The target is a Barstar (barnase inhibitor) domain-containing protein from Pseudomonadota.

Target sequence: MMIVLDGLTISSEQEFHEKIAIAFSVTDFYGNNLNALWDLLSAGVERPIDLIWKDSESSQKDMGDSFSKIIKIFERTKQQDVSLGLEEKFNYYLE

Starting nanobody, numbered sequentially along the chain: QVQLQESGGGLVQPGGSLRLSCAASGFIFYLKYMYWVRQAPEKGLEWVSTITADGDNTYYKDSVKGRFTVSRDNAKNTLYLQMNSLKPEDAAQYYCATLDYSGYKITAYRGQGTQVTVSS

This is the structural model for those sequences.
Amino acid sequence: MMIVLDGLTISSEQEFHEKIAIAFSVTDFYGNNLNALWDLLSAGVERPIDLIWKDSESSQKDMGDSFSKIIKIFERTKQQDVSLGLEEKFNYYLE
Amino acid sequence: QVQLQESGGGLVQPGGSLRLSCAASGFIFYLKYMYWVRQAPEKGLEWVSTITADGDNTYYKDSVKGRFTVSRDNAKNTLYLQMNSLKPEDAAQYYCATLDYSGYKITAYRGQGTQVTVSS
Repeated sequence: MMIVLDGLTISSEQEFHEKIAIAFSVTDFYGNNLNALWDLLSAGVERPIDLIWKDSESSQKDMGDSFSKIIKIFERTKQQDVSLGLEEKFNYYLE
Repeated sequence: QVQLQESGGGLVQPGGSLRLSCAASGFIFYLKYMYWVRQAPEKGLEWVSTITADGDNTYYKDSVKGRFTVSRDNAKNTLYLQMNSLKPEDAAQYYCATLDYSGYKITAYRGQGTQVTVSS
């Protein structure tokens, strides 16, 4: 599964969560917070996943600390799959 | 010392059922997400199912949804996988696993596994 985020349209944590909920088709029950993001990515979706955040530097500039917290969740999810030794994994790319 | 011991594997006919168990010790079981993973001969390790620490949420690989049920008994420190309608492609070594996030890196713990064989 490939998920593409347009960084030019994501300037807040709220906008990020709205885009994630749409991308994973979970708008009916997604909690729109960092704990919900962790639950979704770590356990809620099947691998493989390639998440591409285009123009992510724009989002980083606008979101500040929220961006860093989201990336920590992405990295933690990736490292979880690596540590489990899974063939199919969650990966993310900042472009 | 983290210990995980899988059991309940065996030989079953297509369409049959098995119930796997995983006995856990050496960590606080009710605080940990638990995982089932499997590996068929000459294939990579494959995620099967995840259950949250309190057991309230369960997640499944698409190919096993509706056939497999993960559960846990936190009073007995035991994880279960009920496998119904077994298919030849389900034949694998099954492992339970957990993760430790308390170090600088994430560490995975797995048992030795239990073999599931589906007769041809």

All structures and binding effects here come from computer modelling, and none has been measured.

Mutant 1 changes the nanobody's Y to D at position 33, N to K at position 57 and L to V at position 99. It is predicted to bind better and becomes the template for further edits. In CDR1, Y33's hydrogen bond to target D39 goes, but K57 in CDR2 forms a salt bridge to that aspartate, where N57 had no steady contact. In CDR3, the shorter V99 keeps target L84 and lets go of target Q80, while binder I106 loses target S83. The charge pair plausibly outweighs the losses, though no edit is tested alone.

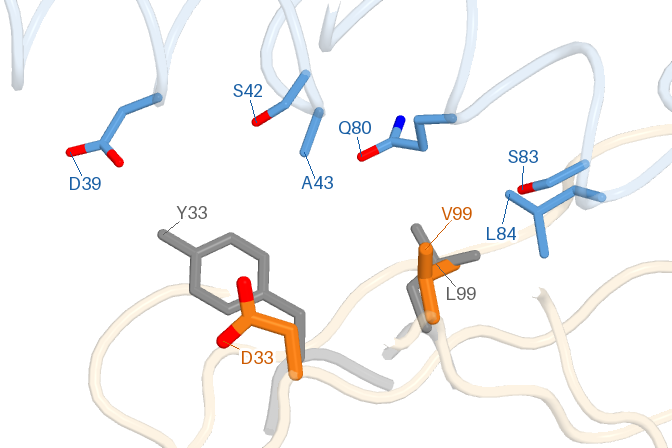
L to V at position 99 and Y to D at position 33, with old side chains gray, new ones orange, and target residues including D39, Q80 and L84 blue. Throughout, dashed lines are the polar contacts of just the one model drawn; the text goes by what most predictions agree on, which may be fewer bonds.

Mutant 2 takes K to N at position 57, Y to L at position 59 and V to I at position 99, and the modelled interface deteriorates sharply. Neutral asparagine cannot keep the salt bridge to target D39, and leucine lacks the ring that lies against target A43 and G44. The model cannot place this binder reliably, so its new contacts are unknown.

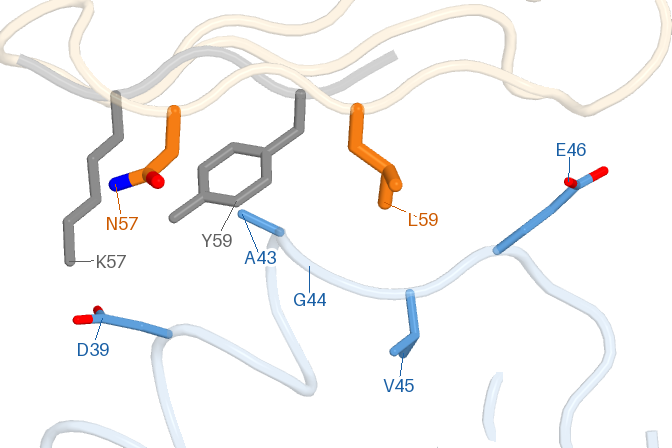
Y to L at position 59 and K to N at position 57, with target D39, A43 and G44.

With Y to M at position 59 and V to M at position 99, mutant 3 is expected to be a much weaker binder. No trustworthy pose emerges, even with K57 retained. Flexible methionines may be poor substitutes for a flat ring on target A43 and G44 and a compact branch on target L84.

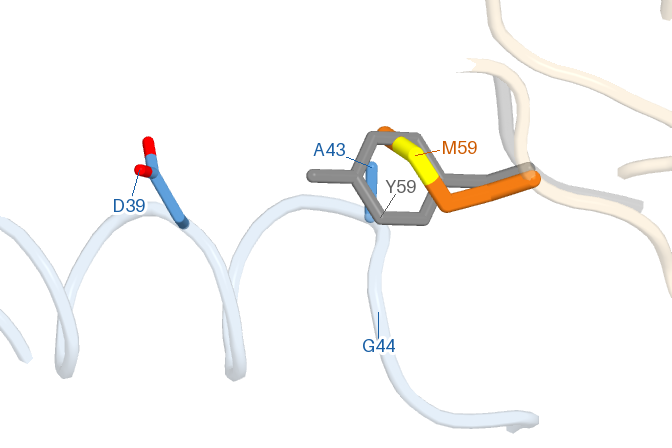
Y to M at position 59, with target D39, A43 and G44.

Mutant 4 combines Y to F at position 35, V to A at position 99 and A to S at position 108. By the model, it is far less likely to bind. All three template residues touch target L84, and Y35 also hydrogen-bonds to target Q80. The new placement is uncertain, but the edits remove that bonding hydroxyl and probably leave the leucine with less hydrophobic cover.

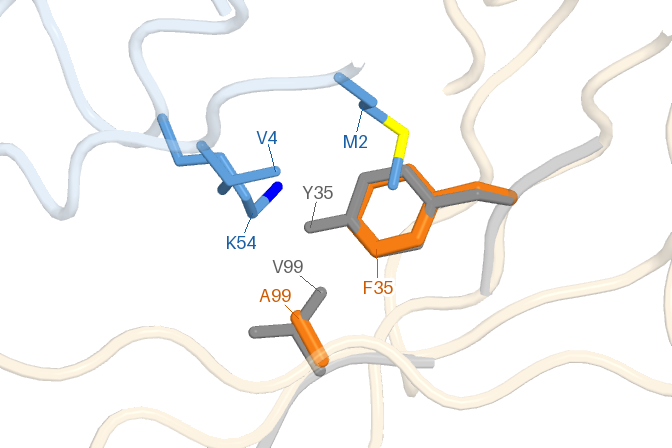
Y to F at position 35 and V to A at position 99, template overlaid on mutant, with target M2, V4 and K54.

In mutant 5, T to V at position 50 and I to H at position 106 are expected to hurt badly. The template's T50 rests on target A43, and I106 lies along target R76 and Q79. Valine removes a hydroxyl, while histidine puts a polar ring in place of an aliphatic chain. Without a dependable pose, the contacts cannot say which matters.

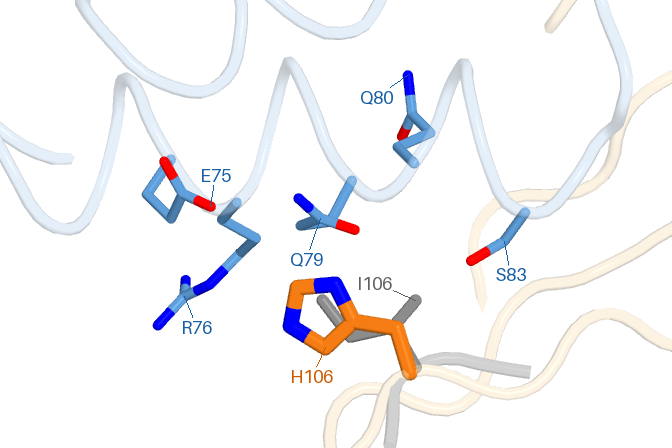
I to H at position 106, with target R76, Q79 and Q80.

Mutant 6 carries T to Y at position 52 and I to V at position 106. The modelled interface improves, and both edits join the template. T52 had no steady partner, whereas tyrosine reaches from CDR2 to lie against target D39 and hydrogen-bond to target S42. V106 keeps target Q79 but loses R76, and binder Y101 gives up target W38 and its hydrogen bond to Q80. The added reach at 52 is the likelier explanation, although the edits are not separated.

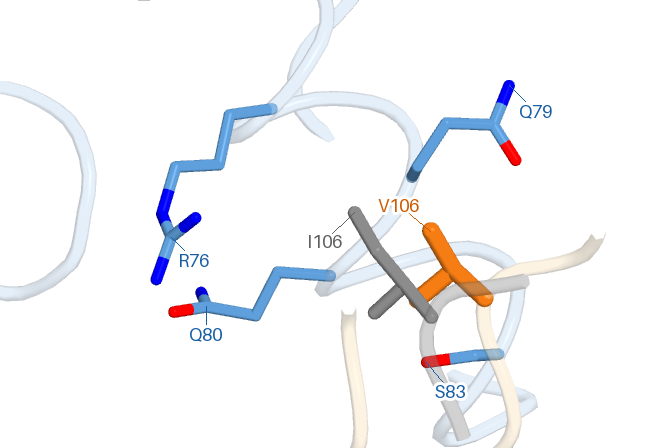
I to V at position 106, with target R76, Q79 and Q80.

Mutant 7, with V to T at position 99 and A to D at position 108, is predicted to bind much worse. In the template both residues touch target L84, and A108 also meets target S83. The mutant adopts a different pose, in which T99 only grazes target V4 and D108 has no lasting contact. Burying polar or charged groups against a leucine is costly, which could explain the move.

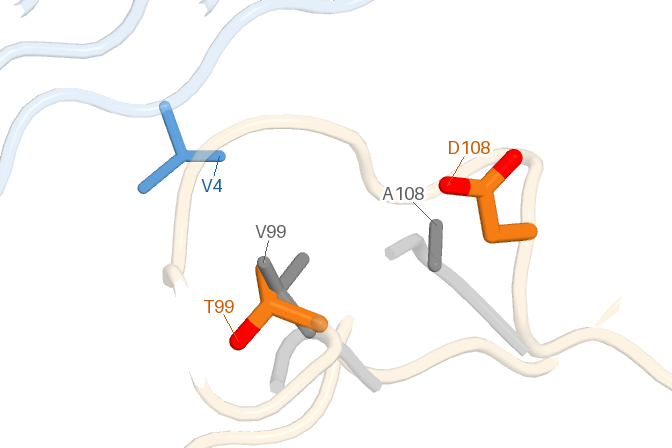
V to T at position 99 and A to D at position 108, template overlaid on mutant, with target V4.

T to Y at position 107 and A to V at position 108 give mutant 8, which the model finds far less likely to bind. Template T107 just brushes target S83, while A108 sits against target S83 and L84. This part of CDR3 may have little room for added bulk, but the predicted complex is too uncertain to show it.

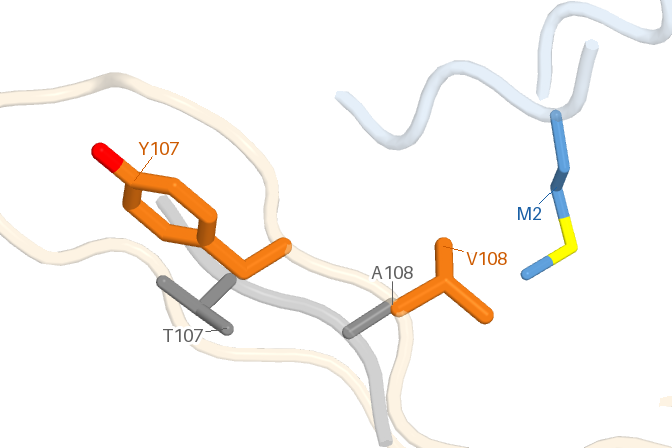
A to V at position 108 and T to Y at position 107, template overlaid on mutant, with target M2.

Mutant 9 has Y to L at position 35, Y to W at position 52 and Y to F at position 59, and the modelled interface deteriorates greatly. L35 loses the hydrogen bond to target Q80 and hardly reaches target L84. W52 stays on target D39 without bonding to S42, and binder K57 loses its salt bridge. F59 preserves the contacts with target A43 and G44, so the other two edits look more suspect.

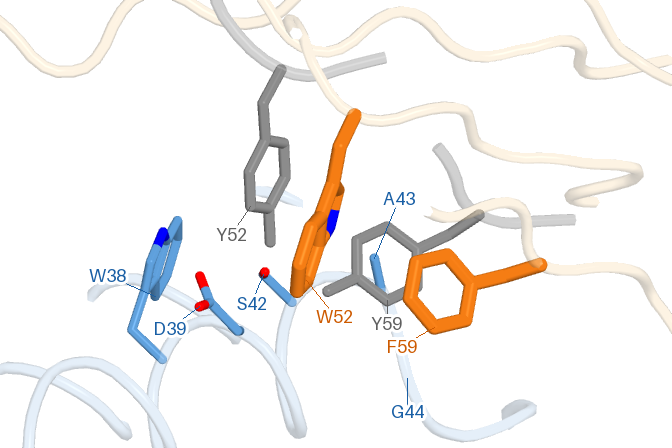
Y to W at position 52 and Y to F at position 59, with target D39, S42, A43 and G44.

Mutant 10 pairs Y to W at position 35 with Y to R at position 59 and is expected to be a weaker binder. W35 still covers target Q80 and L84, and R59 still meets target A43 and G44. Missing is Y35's hydrogen bond to target Q80. Binder Y101 regains its own bond to that glutamine, apparently without making up the difference.

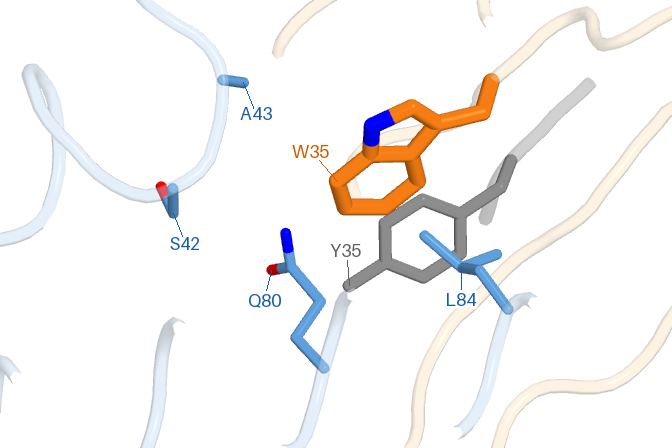
Y to W at position 35, with target Q80 and L84.

For mutant 11, Y to Q at position 52 and K to R at position 57 are expected to hurt. R57 keeps the salt bridge to target D39, and Q52 hydrogen-bonds to the same aspartate. However, the tyrosine's ring packing and its bond to target S42 are gone, suggesting that this patch rewards more than polar partners for target D39.

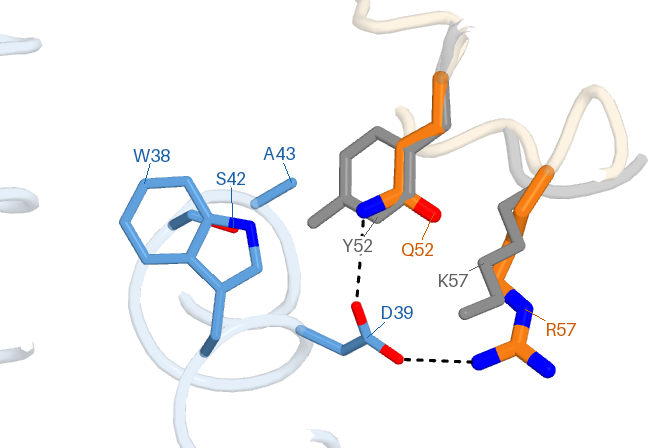
Y to Q at position 52 and K to R at position 57, with target D39 and S42.

Mutant 12 introduces T to M at position 50 and Y to Q at position 101, and is predicted to bind far worse. Methionine may be too long for threonine's place beside target A43, and glutamine has no aromatic face to offer target R76. Both ideas are tentative, since the model settles on no credible arrangement.

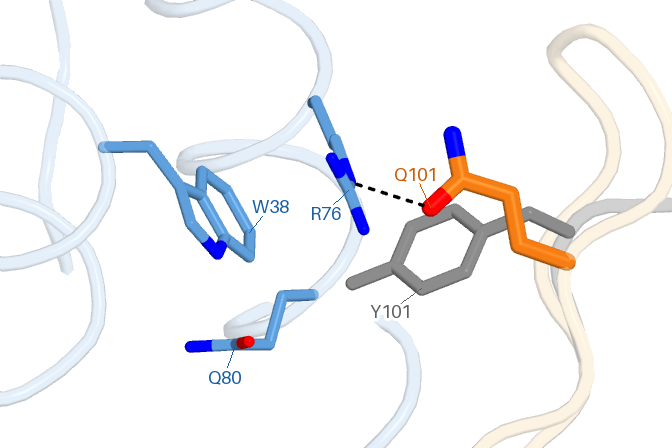
Y to Q at position 101, with target W38, R76 and Q80.

The edits in mutant 13 are Y to R at position 35, T to I at position 50 and Y to S at position 59. The modelled interface deteriorates severely. Yet R35 still hydrogen-bonds to target Q80 and touches L84, I50 stays on target A43, and S59 gains a bond to that alanine's backbone. Packing against target Q80 and G44 is reduced, but the contacts only partly explain so large a drop.

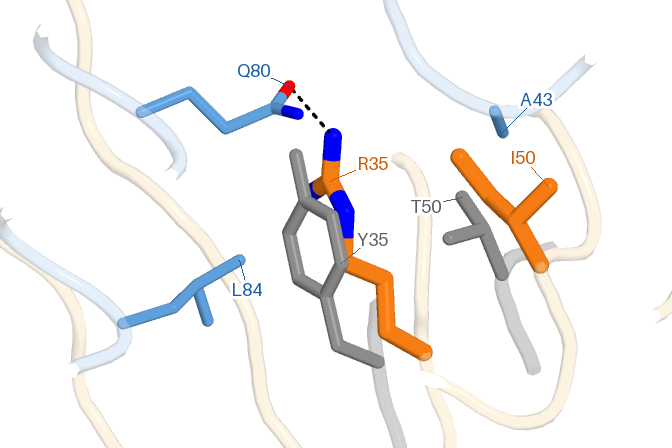
Y to R at position 35 and T to I at position 50, with target A43, Q80 and L84.

Mutant 14 changes L to D at position 31 and K to Y at position 32. It is expected to be a stronger binder and takes over as the template. Neither CDR1 position has a steady target contact before or after, so contacts do not explain the gain. An indirect effect on loop shape or overall charge is possible.

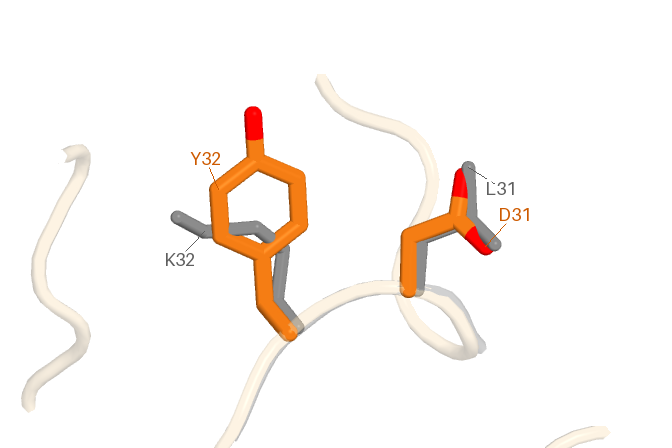
L to D at position 31 and K to Y at position 32, with no target residue near enough to draw.

Mutant 15 brings Y to T at position 52, V to L at position 99 and Y to D at position 104, and is predicted to bind worse. T52 loses the tyrosine's contacts with target D39, S42 and A43, and binder T50, K57 and Y59 each lose some packing too. L99 adds contact with target Q80, while position 104 has no steady partner either way. A loosening across CDR2 seems the most likely cause.

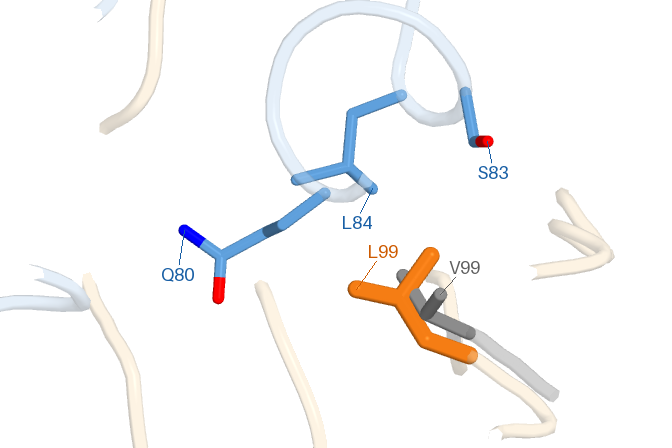
V to L at position 99, with target Q80, S83 and L84.

With K to F at position 57, Y to E at position 59 and Y to R at position 101, mutant 16 is much less likely to bind, by the model. Its pose is unreliable, but charge offers a possible reason. The edits remove target D39's positive partner, add an acid near an already acidic region, and put arginine where tyrosine lay against target R76.

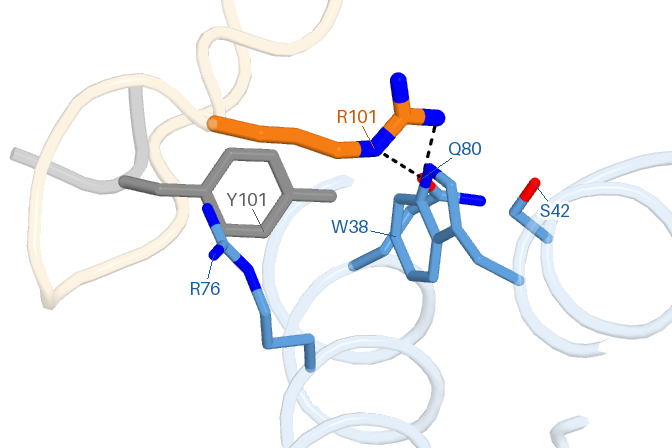
Y to R at position 101, with target W38, R76 and Q80.

Mutant 17 swaps Y to A at position 35, Y to H at position 52 and Y to N at position 59, which together are expected to hurt greatly. A35 no longer reaches target Q80 or L84, H52 merely skims target D39, and N59 keeps target A43 but not G44. The smaller side chains appear to leave both the CDR1 and CDR2 contact areas underfilled.

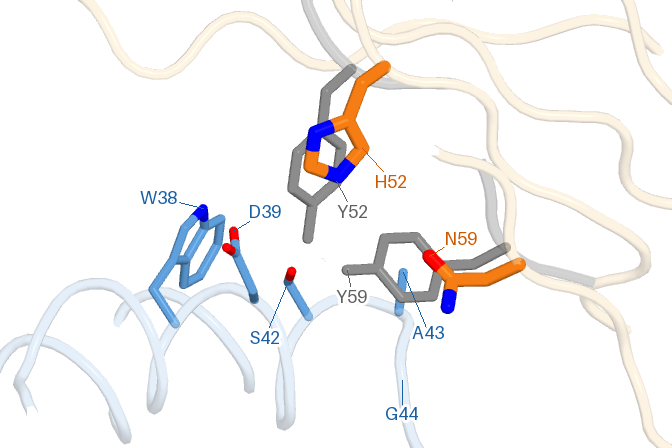
Y to N at position 59 and Y to H at position 52, with target D39, S42, A43 and G44.

Mutant 18 combines Y to R at position 35, Y to H at position 59 and Y to R at position 101. It is expected to be a far weaker binder. R35 keeps the hydrogen bond to target Q80 but leaves L84, H59 holds target A43 and G44, and R101 touches target W38 instead of R76. As in mutant 13, keeping that hydrogen bond is not enough, and lost aromatic packing may be why.

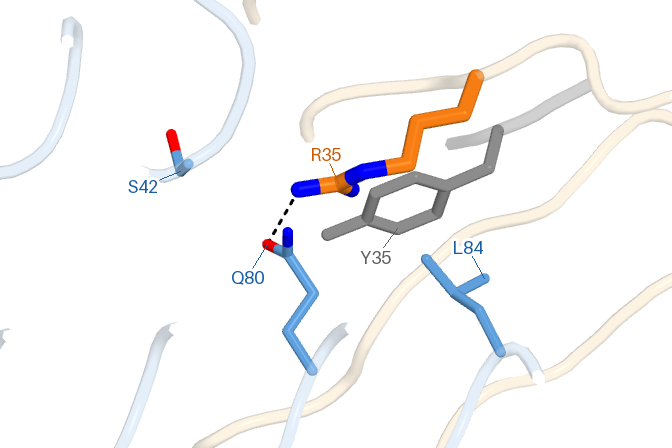
Y to R at position 35, with target S42, Q80 and L84.

Mutant 19 has T to E at position 50, Y to L at position 59 and Y to L at position 101, and is predicted to bind much worse. No convincing complex is found. Glutamate would bring a charge against the methyl group of target A43, and leucines may not reproduce the flat contacts with target G44 and R76.

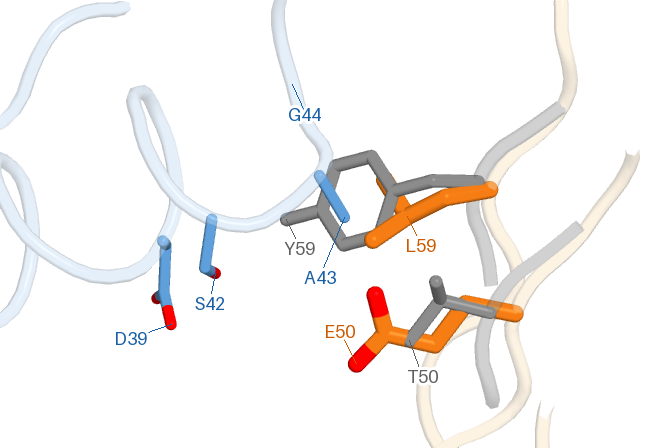
Y to L at position 59 and T to E at position 50, with target A43 and G44.

The best design overall is mutant 14, which has a confidently modelled interface and is predicted to bind far better than the starting nanobody. It carries D31, Y32, D33, Y52, K57, V99 and V106, accumulated from mutants 1, 6 and 14.

Final sequence: QVQLQESGGGLVQPGGSLRLSCAASGFIFYDYDMYWVRQAPEKGLEWVSTIYADGDKTYYKDSVKGRFTVSRDNAKNTLYLQMNSLKPEDAAQYYCATVDYSGYKVTAYRGQGTQVTVSS

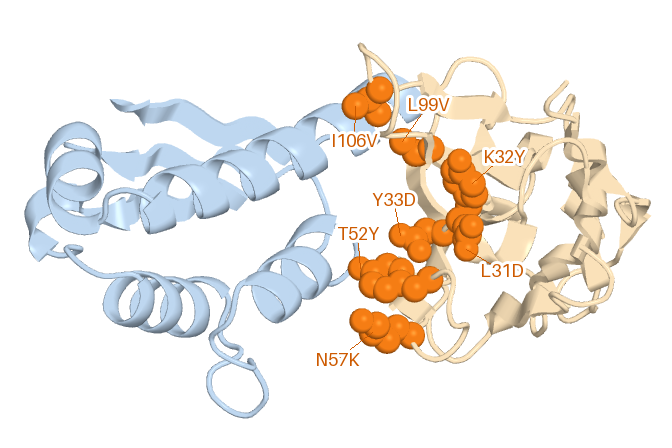
The whole final complex, with the target pale blue, the binder pale orange and side chains that differ from the start as orange spheres.

Against this target, the predictions favor a CDR2 that combines charge with aromatic packing: K57 paired with target D39, Y52 lying over target D39 and A43 while bonding to S42, a small T50 beside target A43, and Y59 across target A43 and G44. Around target Q80 and L84, they favor binder Y35, which supplies both a ring and a hydrogen bond, alongside the compact, nonpolar V99 and A108. Binder Y101 and V106 extend that contact to target R76 and Q79.

The framework also takes part, although no edit tests it. Binder G44 and L45 make backbone hydrogen bonds to target E87, W47 covers target L86, and K61 pairs with target E46. Binder D31 and Y32 are favored as a pair, for reasons the contacts do not reveal.

The predictions argue against replacing the binder's tyrosines at 35, 52, 59 and 101, putting polar groups against target L84, adding bulk at binder positions 50 or 108, and leaving target D39 without a positive partner. Every mutant changes several residues at once, so these preferences are inferred from combinations.